Client: One glutamate on my target, a gamma-glutamylcyclotransferase family protein from Gloeobacter, is surrounded by side chains from my nanobody binder.

The target sequence is: MLFFWHAVDYLFVYGTLRRGEGNHPLLTGRTTFAGPASCHGFLYTVEDRYPVLRLDKSGPAVVGELYCPIDAARSQLFANLDRLEGVDEGLYQPEVLEQSSGSWLVYTAGPALVAYCQPENRIVGEDWCRYRIERSRLGQD

The starting binder is: QVQLQESGGGLVQPGGSLRLSCAASGTFADLLVLGWYRQAPGKERELVASILSNGVTHYAESVEGRFTISRDNVKNTLYLQMNSLKPEDTAMYYCRDHESDSWGQGTQVTVSS

The predicted pose of the binder on its target:
């Protein structure tokens, strides 16, 4: 099934799909790295297992990466991403940002994860990878 | 990988009720997002309900108001209470852990007069 967000120019990732993170292999062989990037919003931790984003033009820069889908892999890539992100479960929701470089797919807080978008869960600095490393050093038990 | 085992399926008349159970290996509290799915013959597997470790739930529109998902982190068990069952609810029902993408073997629910 083809959804409008499967036709985007880029995938913007800010969490477990980033290089060095556990879900990054879903992008391997199906995308090409297009560079570091940012968008504006607020990042929240979901029980320190993964982050969730709320877009906000007035928010700080959210640290992320851009990937360009390989055309031959596009259908499989987006089916896998929608499943990982739990779009049907209402965990994350796809949003398309129109940027000067093209359209960006971003998975943001869906109805189920919006409950975690609270001040006590805020990742100040909006960088999941840095947050995760710092939590690991502090023995976040 | 977590191992999941469903039970509680069976044959029931329209308007009846069933309670499905799903036992998990390991510590249930480590499983952030759990869900029930169903697959009728010749159809794609579809979400029925999901529940997060903090108690937040999400339901498919077709079952909302009739089905209730719950989890017992002490007993390591996920439940689906199904009320006001319809023939359209006939399917194989599966439990799933979202993070590991682990599925049980399924339990059959048949609603027939």
């Amino acid at each position: 099934m083809l959804f409008f967000w499967h036709a985007v120019d880029y995938l913007f990732v800010y969490g477990t799909l980033r290089r060095g993170e556990g879900n990054h292999p879903l992008l391997t062989g199906r995308t090409t790295f297009a560079g570091p990037a940012s968008c504006h919003g607020f990042l929240y931790t979901v029980e320190d297992r993964y982050p969730v984003l709320r877009l906000d033009k007035s928010g700080p820069a959210v640290v992320g990466e851009l990937y360009c889908p390989i055309d031959a892999a596009r259908s499989q890539l987006f089916a896998n991403l929608d499943r990982l992100e739990g779009v049907d479960e209402g965990l994350y929701q796809p949003e398309v940002l129109e940027q000067s470089s093209g359209s960006w797919l971003v998975y943001t807080a869906g109805p189920a994860l919006v409950a975690y978008c609270q001040p006590e869960n805020r990742i100040v600095g909006e960088d999941w990878c840095r947050y995760r490393i710092e939590r690991s050093r502090l023995g976040q038990d | 990988q977590v191992q999941l085992q469903e039970s509680g399926g069976g044959l029931v008349q329209p308007g009846g009720s069933l309670r499905l159970s799903c036992a998990a290996s390991g510590t249930f509290a480590d499983l952030l997002v759990l869900g029930w799915y169903r697959q009728a013959p010749g159809k794609e597997r579809e979400l029925v309900a999901s529940i997060l470790s903090n108690g937040v739930t999400h339901y498919a529109e077709s079952v909302e108001g009739r089905f209730t998902i719950s989890r017992d982190n002490v007993k390591n068990t996920l439940y689906l209470q199904m009320n006001s069952l319809k023939p359209e609810d006939t399917a194989m029902y599966y439990c799933r852990d979202h993070e590991s993408d682990s599925w049980g073997q399924g339990t059959q629910v048949t609603v027939s007069s």

How do they meet?

Consultant: That glutamate is target E89, numbering each chain sequentially rather than by an antibody scheme. Binder R96 forms a salt bridge with it, Y37 donates a hydrogen bond, and L47 and H58 lie against it. Elsewhere, the binder's CDR1 loop meets target R49 and Y50, while CDR2 reaches A112 and Y116. Every structure and outcome here is computed, with binding judged from modelled complexes rather than measured.

Client: For the first trial, what would you anticipate from H98F in CDR3?

Consultant: A large predicted decline. Binder H98 hydrogen-bonds to the backbone of target L84 and touches L91. Phenylalanine cannot make that bond, which may matter here, but the variant has no reliable modelled arrangement to inspect. The starting sequence remains the working design.

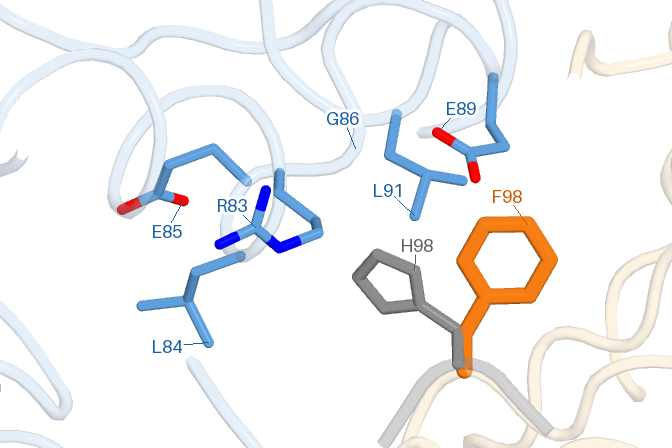
H98F overlaid on the earlier pose near target L84, E89 and L91, with the old side chain gray, the new one orange and target residues blue. Each close-up shows one of several predicted models, with close polar atoms joined by dashes; the discussion ignores those that don't recur across predictions.

Client: How would binding shift with S53R/N54L in CDR2?

Consultant: It would probably strengthen. Binder R53 replaces a hydrogen bond to target E47 with a salt bridge, despite approaching the positive R49. L54 gives up asparagine's hydrogen bond to target Y116 but still rests against the ring. Binder S50 also gains a bond to the E89 backbone, while L32 loses touch with E47. Neither mutation can take sole credit, and both enter the working design.

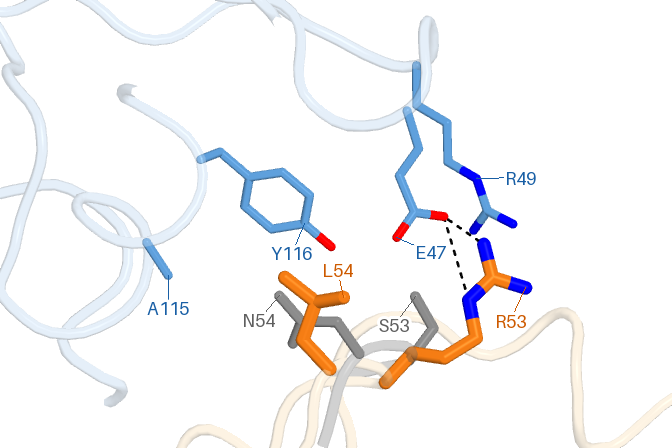
S53R/N54L beside target E47, R49 and Y116.

Client: Does an L32V/L52V variant hold on as well?

Consultant: No, it is predicted to hold far less well. Binder L32 lies against target R49 and Y50, and L52 against A112. Valine may be too short to reach them, though the variant's placement is uncertain and either mutation could be responsible. Both leucines stay.

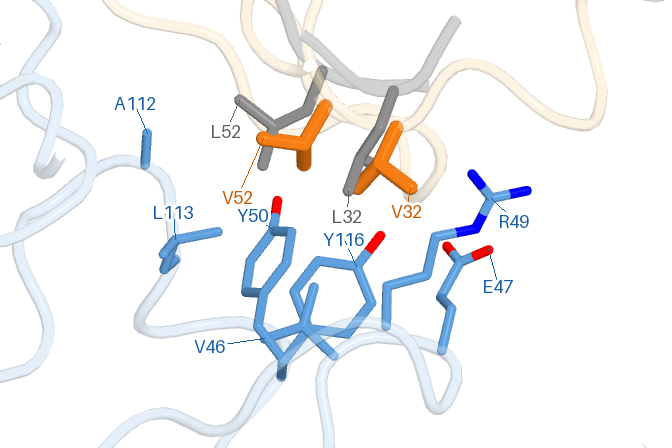
L32V/L52V with target R49, Y50 and A112.

Client: Is complex formation favoured or disfavoured by D30E/E99D?

Consultant: Favoured, in the prediction. In CDR1, the longer E30 keeps its backbone hydrogen bond to target R49 and adds a salt bridge. In CDR3, the shorter D99 leaves R49 to lie against target Y50 and hydrogen-bond with it. The acids seem to divide the work better, and the working design takes both.

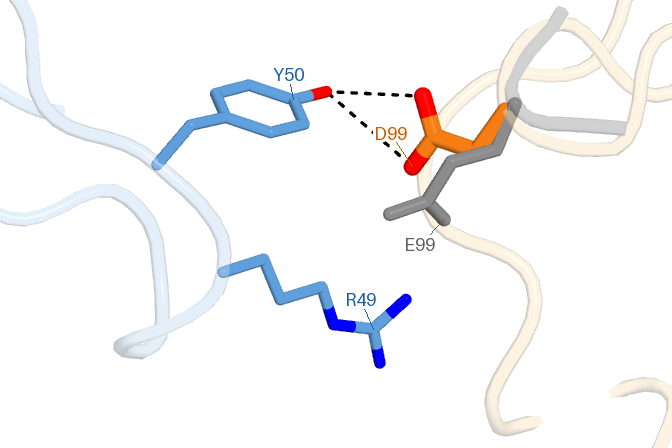
E99D beside target R49 and Y50.

Client: Suppose V33I were introduced into CDR1. What would happen?

Consultant: Binding would probably weaken. Either side chain touches target L91, but with isoleucine, binder L32 loses contact with target Y50, L52 with Y116, and H58 with G90. The extra carbon may nudge neighbouring residues out of place, so V33 stays.

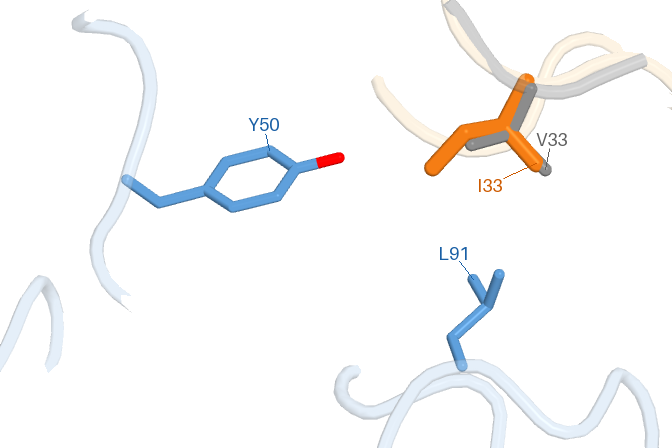
V33I near target Y50 and L91.

Client: What would you expect from D101L in CDR3?

Consultant: A steep decline in predicted binding. Binder D101 forms a salt bridge with target R83, whereas leucine finds no lasting partner. The bridge from binder R96 to target E89 disappears too, so the aspartate may help position R96. We keep D101.

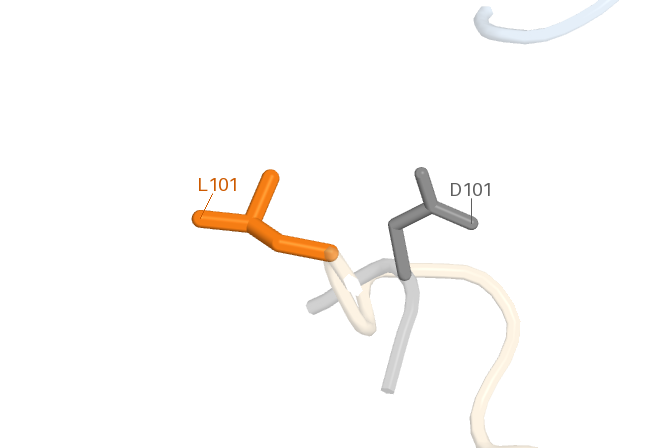
D101L, with the old binder overlaid on the new pose and no target residue close enough to draw.

Client: How would binding respond to R53L?

Consultant: It would likely weaken sharply. The salt bridge to target E47 gives way to a glancing contact, and binder H58 loses target G90. Any repulsion from target R49 goes too, but a nonpolar side chain seems a poor partner for E47. R53 stays.

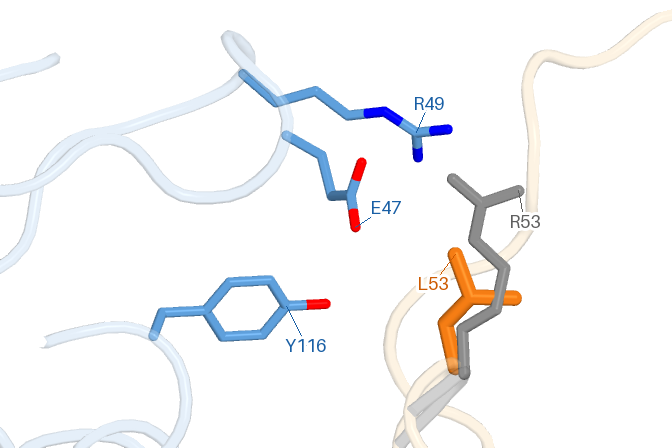
R53L near target E47 and R49.

Client: Would the binder hold on as well with L52F/D101G?

Consultant: No, far less well by prediction, with no dependable bound arrangement. In the working design, L52 touches target A112 and Y116, and D101 pairs with R83. The ring might crowd its site, or glycine might loosen CDR3, but this trial cannot separate the two. Neither is kept.

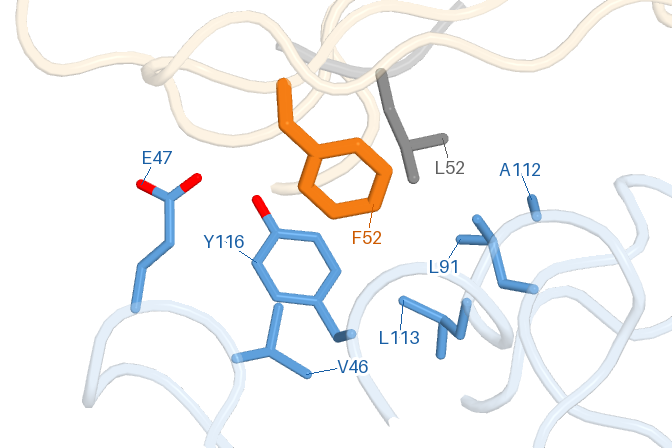
L52F with target A112, L113 and Y116.

Client: Does R53F favour or disfavour the complex?

Consultant: It is predicted to disfavour it strongly, and the binder's position becomes uncertain. Like leucine, phenylalanine offers target E47 neither arginine's charge nor the original serine's hydrogen bond. This position appears to need a polar partner for that acid, so R53 remains.

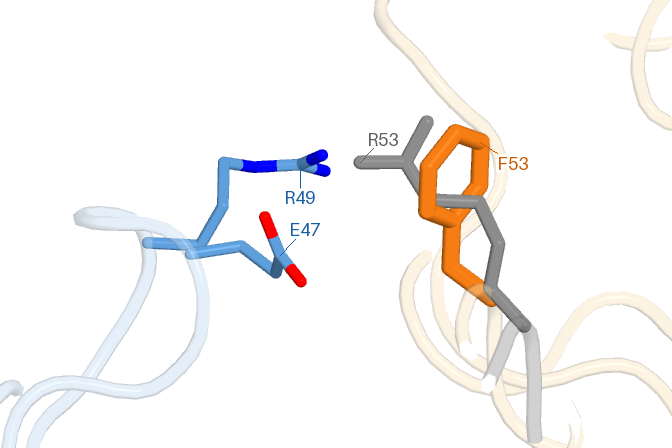
R53F beside target E47 and R49.

Client: Suppose the next trial introduces L54T?

Consultant: Binding would probably weaken. Leucine rests against target Y116, while threonine only grazes it, and binder L52 loses that ring too. The shorter side chain seems to lack the reach, so we keep L54.

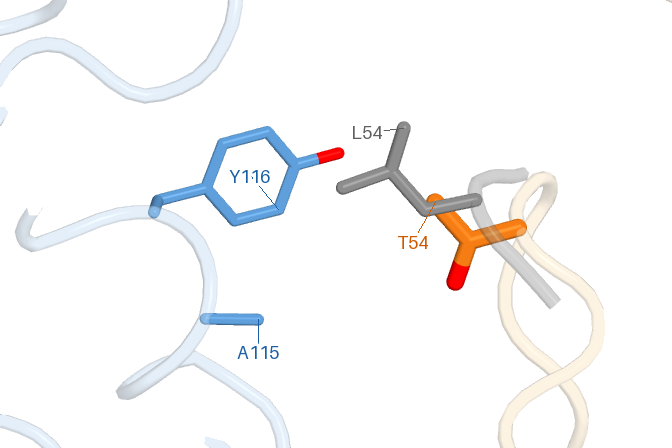
L54T next to target A115 and Y116.

Client: What do you anticipate for L52V/D99S?

Consultant: A large predicted decline. Binder V52 only brushes target L91, A112 and Y116, where leucine makes firm contact with A112 and Y116. S99 gives up aspartate's hydrogen bond and contact with target Y50. Both losses could contribute, and the working design is unchanged.

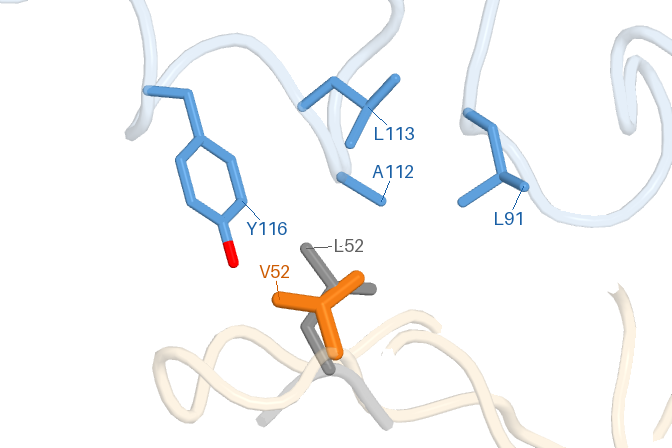
L52V among target L91, A112 and Y116.

Client: Which way would E30Y/D99Q move binding?

Consultant: It would likely fall a long way. These mutations neutralise the binder acids that engage target R49 and Y50, which plausibly weakens the attraction to that positive patch. No trustworthy complex emerges to show what the new residues do, and both acids stay.

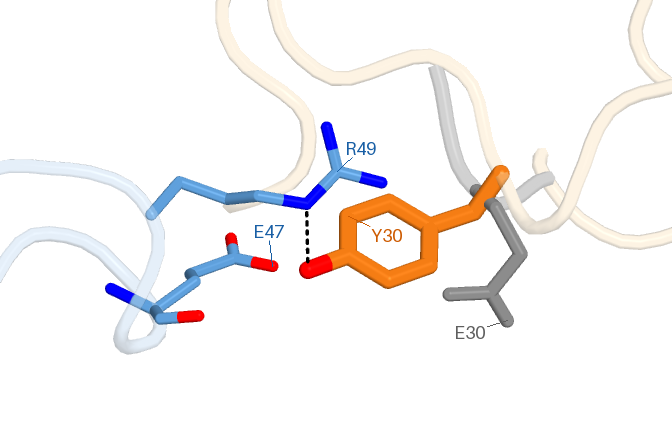
E30Y near target E47 and R49.

Client: Does the E30T/R96S variant hold on as well as the working design?

Consultant: No, its predicted hold is much poorer. Binder E30 bridges to target R49, and R96 to E89, and neither replacement carries a charge. Losing those pairings is a reasonable explanation, though the variant's placement is too doubtful to confirm it. We keep neither.

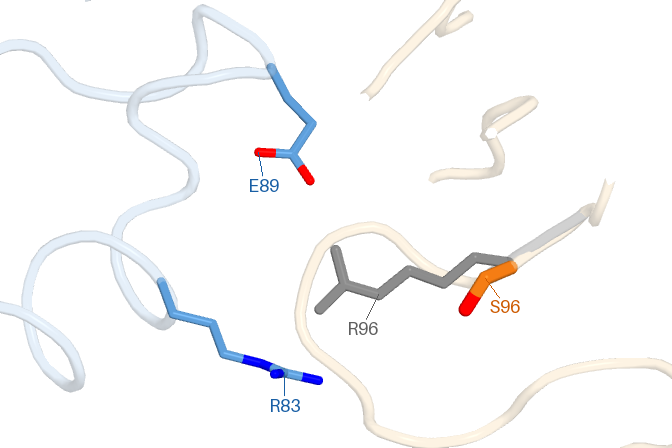
R96S overlaid on the earlier pose near target R83 and E89.

Client: Is the complex favoured or disfavoured by V33I/H98R?

Consultant: Neither, as predicted binding is about the same. Binder I33 still touches target L91. R98 keeps histidine's links to L84 and L91, adding a hydrogen bond to the R83 backbone and a salt bridge to E89. Binder D99 gains a bridge to R49, while S50 and V56 lose contact with E89 and A112, respectively. Since V33I alone is unfavourable, arginine may be compensating, but the pair is not adopted.

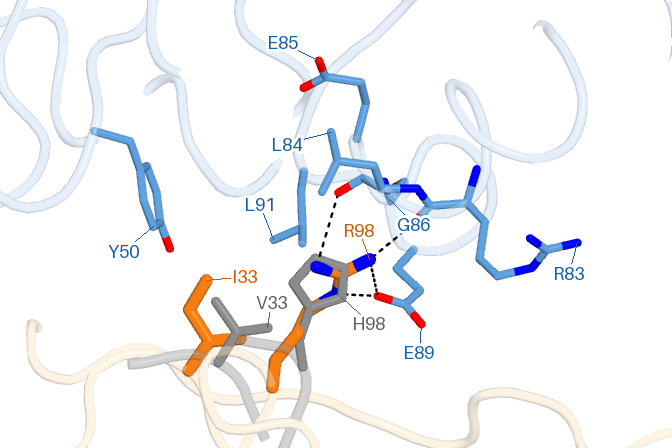
V33I/H98R with target R83, L84, E89 and L91.

Client: What would happen with L54K?

Consultant: Probably little change at all. Lysine lies against target Y116 as leucine does, presumably using the hydrocarbon part of its side chain. Together with the threonine result, this suggests reach matters more here than charge. L54 stays.

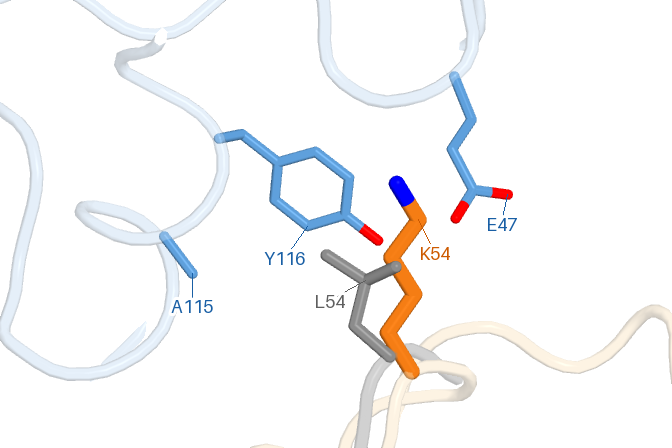
L54K near target E47 and Y116.

Client: What outcome would you expect for L31M/R96N?

Consultant: A predicted decline. Binder L31 has no consistent target contact, and methionine merely skims target R49. N96 loses the salt bridge to E89, and binder D101 loses its bridge to R83, although H98 gains a bond to the R83 backbone. The missing arginine is the likelier cause, but it is not isolated. Neither mutation is kept.

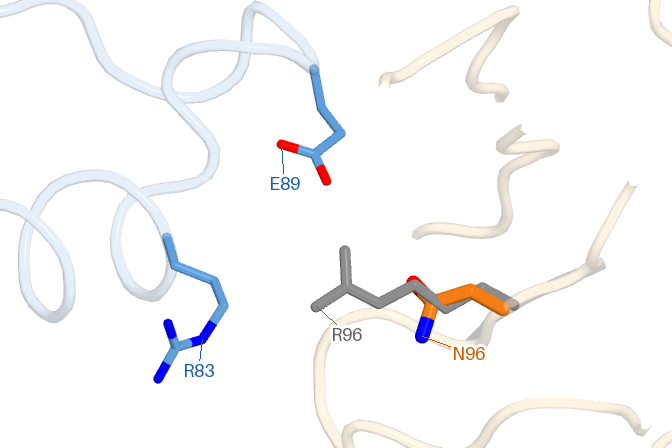
R96N with target R83 and E89.

Client: How would binding shift with L32Q?

Consultant: It would likely weaken greatly, leaving no convincing bound arrangement. Binder L32 nestles against target E47, R49 and Y50. Although those residues are polar, their carbon chains and ring offer a nonpolar surface that probably suits leucine better than an amide. L32 stays.

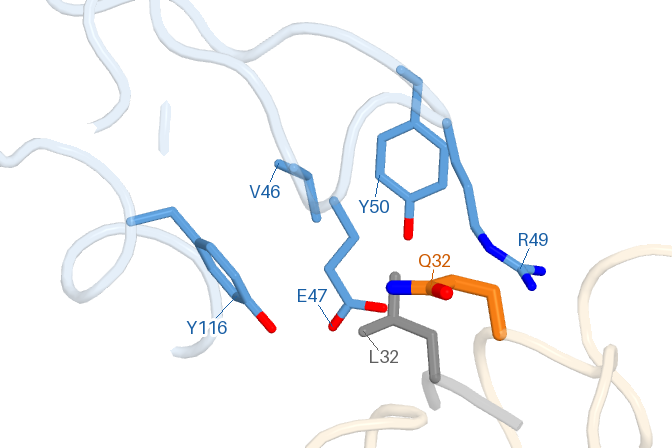
L32Q among target E47, R49 and Y50.

Client: Would the current working design hold on as well with H98F?

Consultant: Yes, and the prediction is far better. Binder F98 gives up the hydrogen bond to target L84 and settles against G86, E89 and L91, a surface that seems to suit a nonpolar ring. This comes despite the loss of binder D101's bridge to R83 and L52's contact with Y116. Binder R96 is also no longer near the positive R83. The same mutation fares badly in the starting binder, so the intervening mutations may steady the complex enough for the ring to fit, though the contacts do not show how. H98F joins the working design.

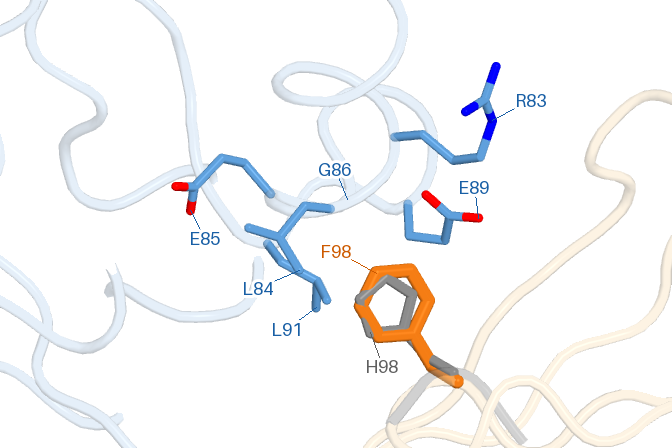
H98F beside target L84, G86, E89 and L91.

Client: Which design is best overall?

Consultant: The one carrying D30E/S53R/N54L/H98F/E99D, which has a confidently modelled interface and far better predicted binding than the start.

Its sequence is: QVQLQESGGGLVQPGGSLRLSCAASGTFAELLVLGWYRQAPGKERELVASILRLGVTHYAESVEGRFTISRDNVKNTLYLQMNSLKPEDTAMYYCRDFDSDSWGQGTQVTVSS

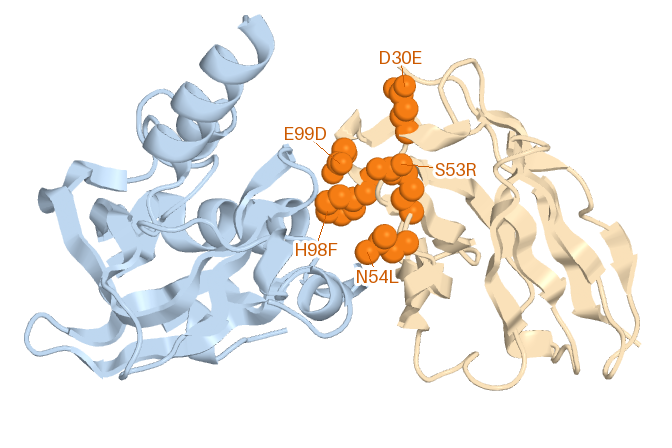
The whole final complex, with the target pale blue, the binder pale orange and side chains that differ from the start as orange spheres.

Client: So what does this target want from a binder?

Consultant: The predictions favour enclosing target E89 with binder R96 for charge, Y37 and S50 for hydrogen bonds, and L47 and H58 alongside. Phenylalanine at binder position 98 covers the neighbouring G86 and L91, but its benefit depends on the rest of the design.

Around target E47, R49 and Y50, they favour leucine at binder position 32, arginine at 53, and acids at 30 and 99. Those acids are only tested in combination, and E30 retains just its backbone bond in the final model. Target A112 and Y116 appear to suit leucine at 52 and a side chain with enough reach at 54, such as leucine or lysine.

The predictions argue against nonpolar residues at binder position 53, glutamine at 32, threonine at 54 and isoleucine alone at 33. Paired mutations that shorten L52 or remove R96 also fare poorly. Finally, they favour keeping D101 over leucine, even though its salt bridge to target R83 is absent from the final complex.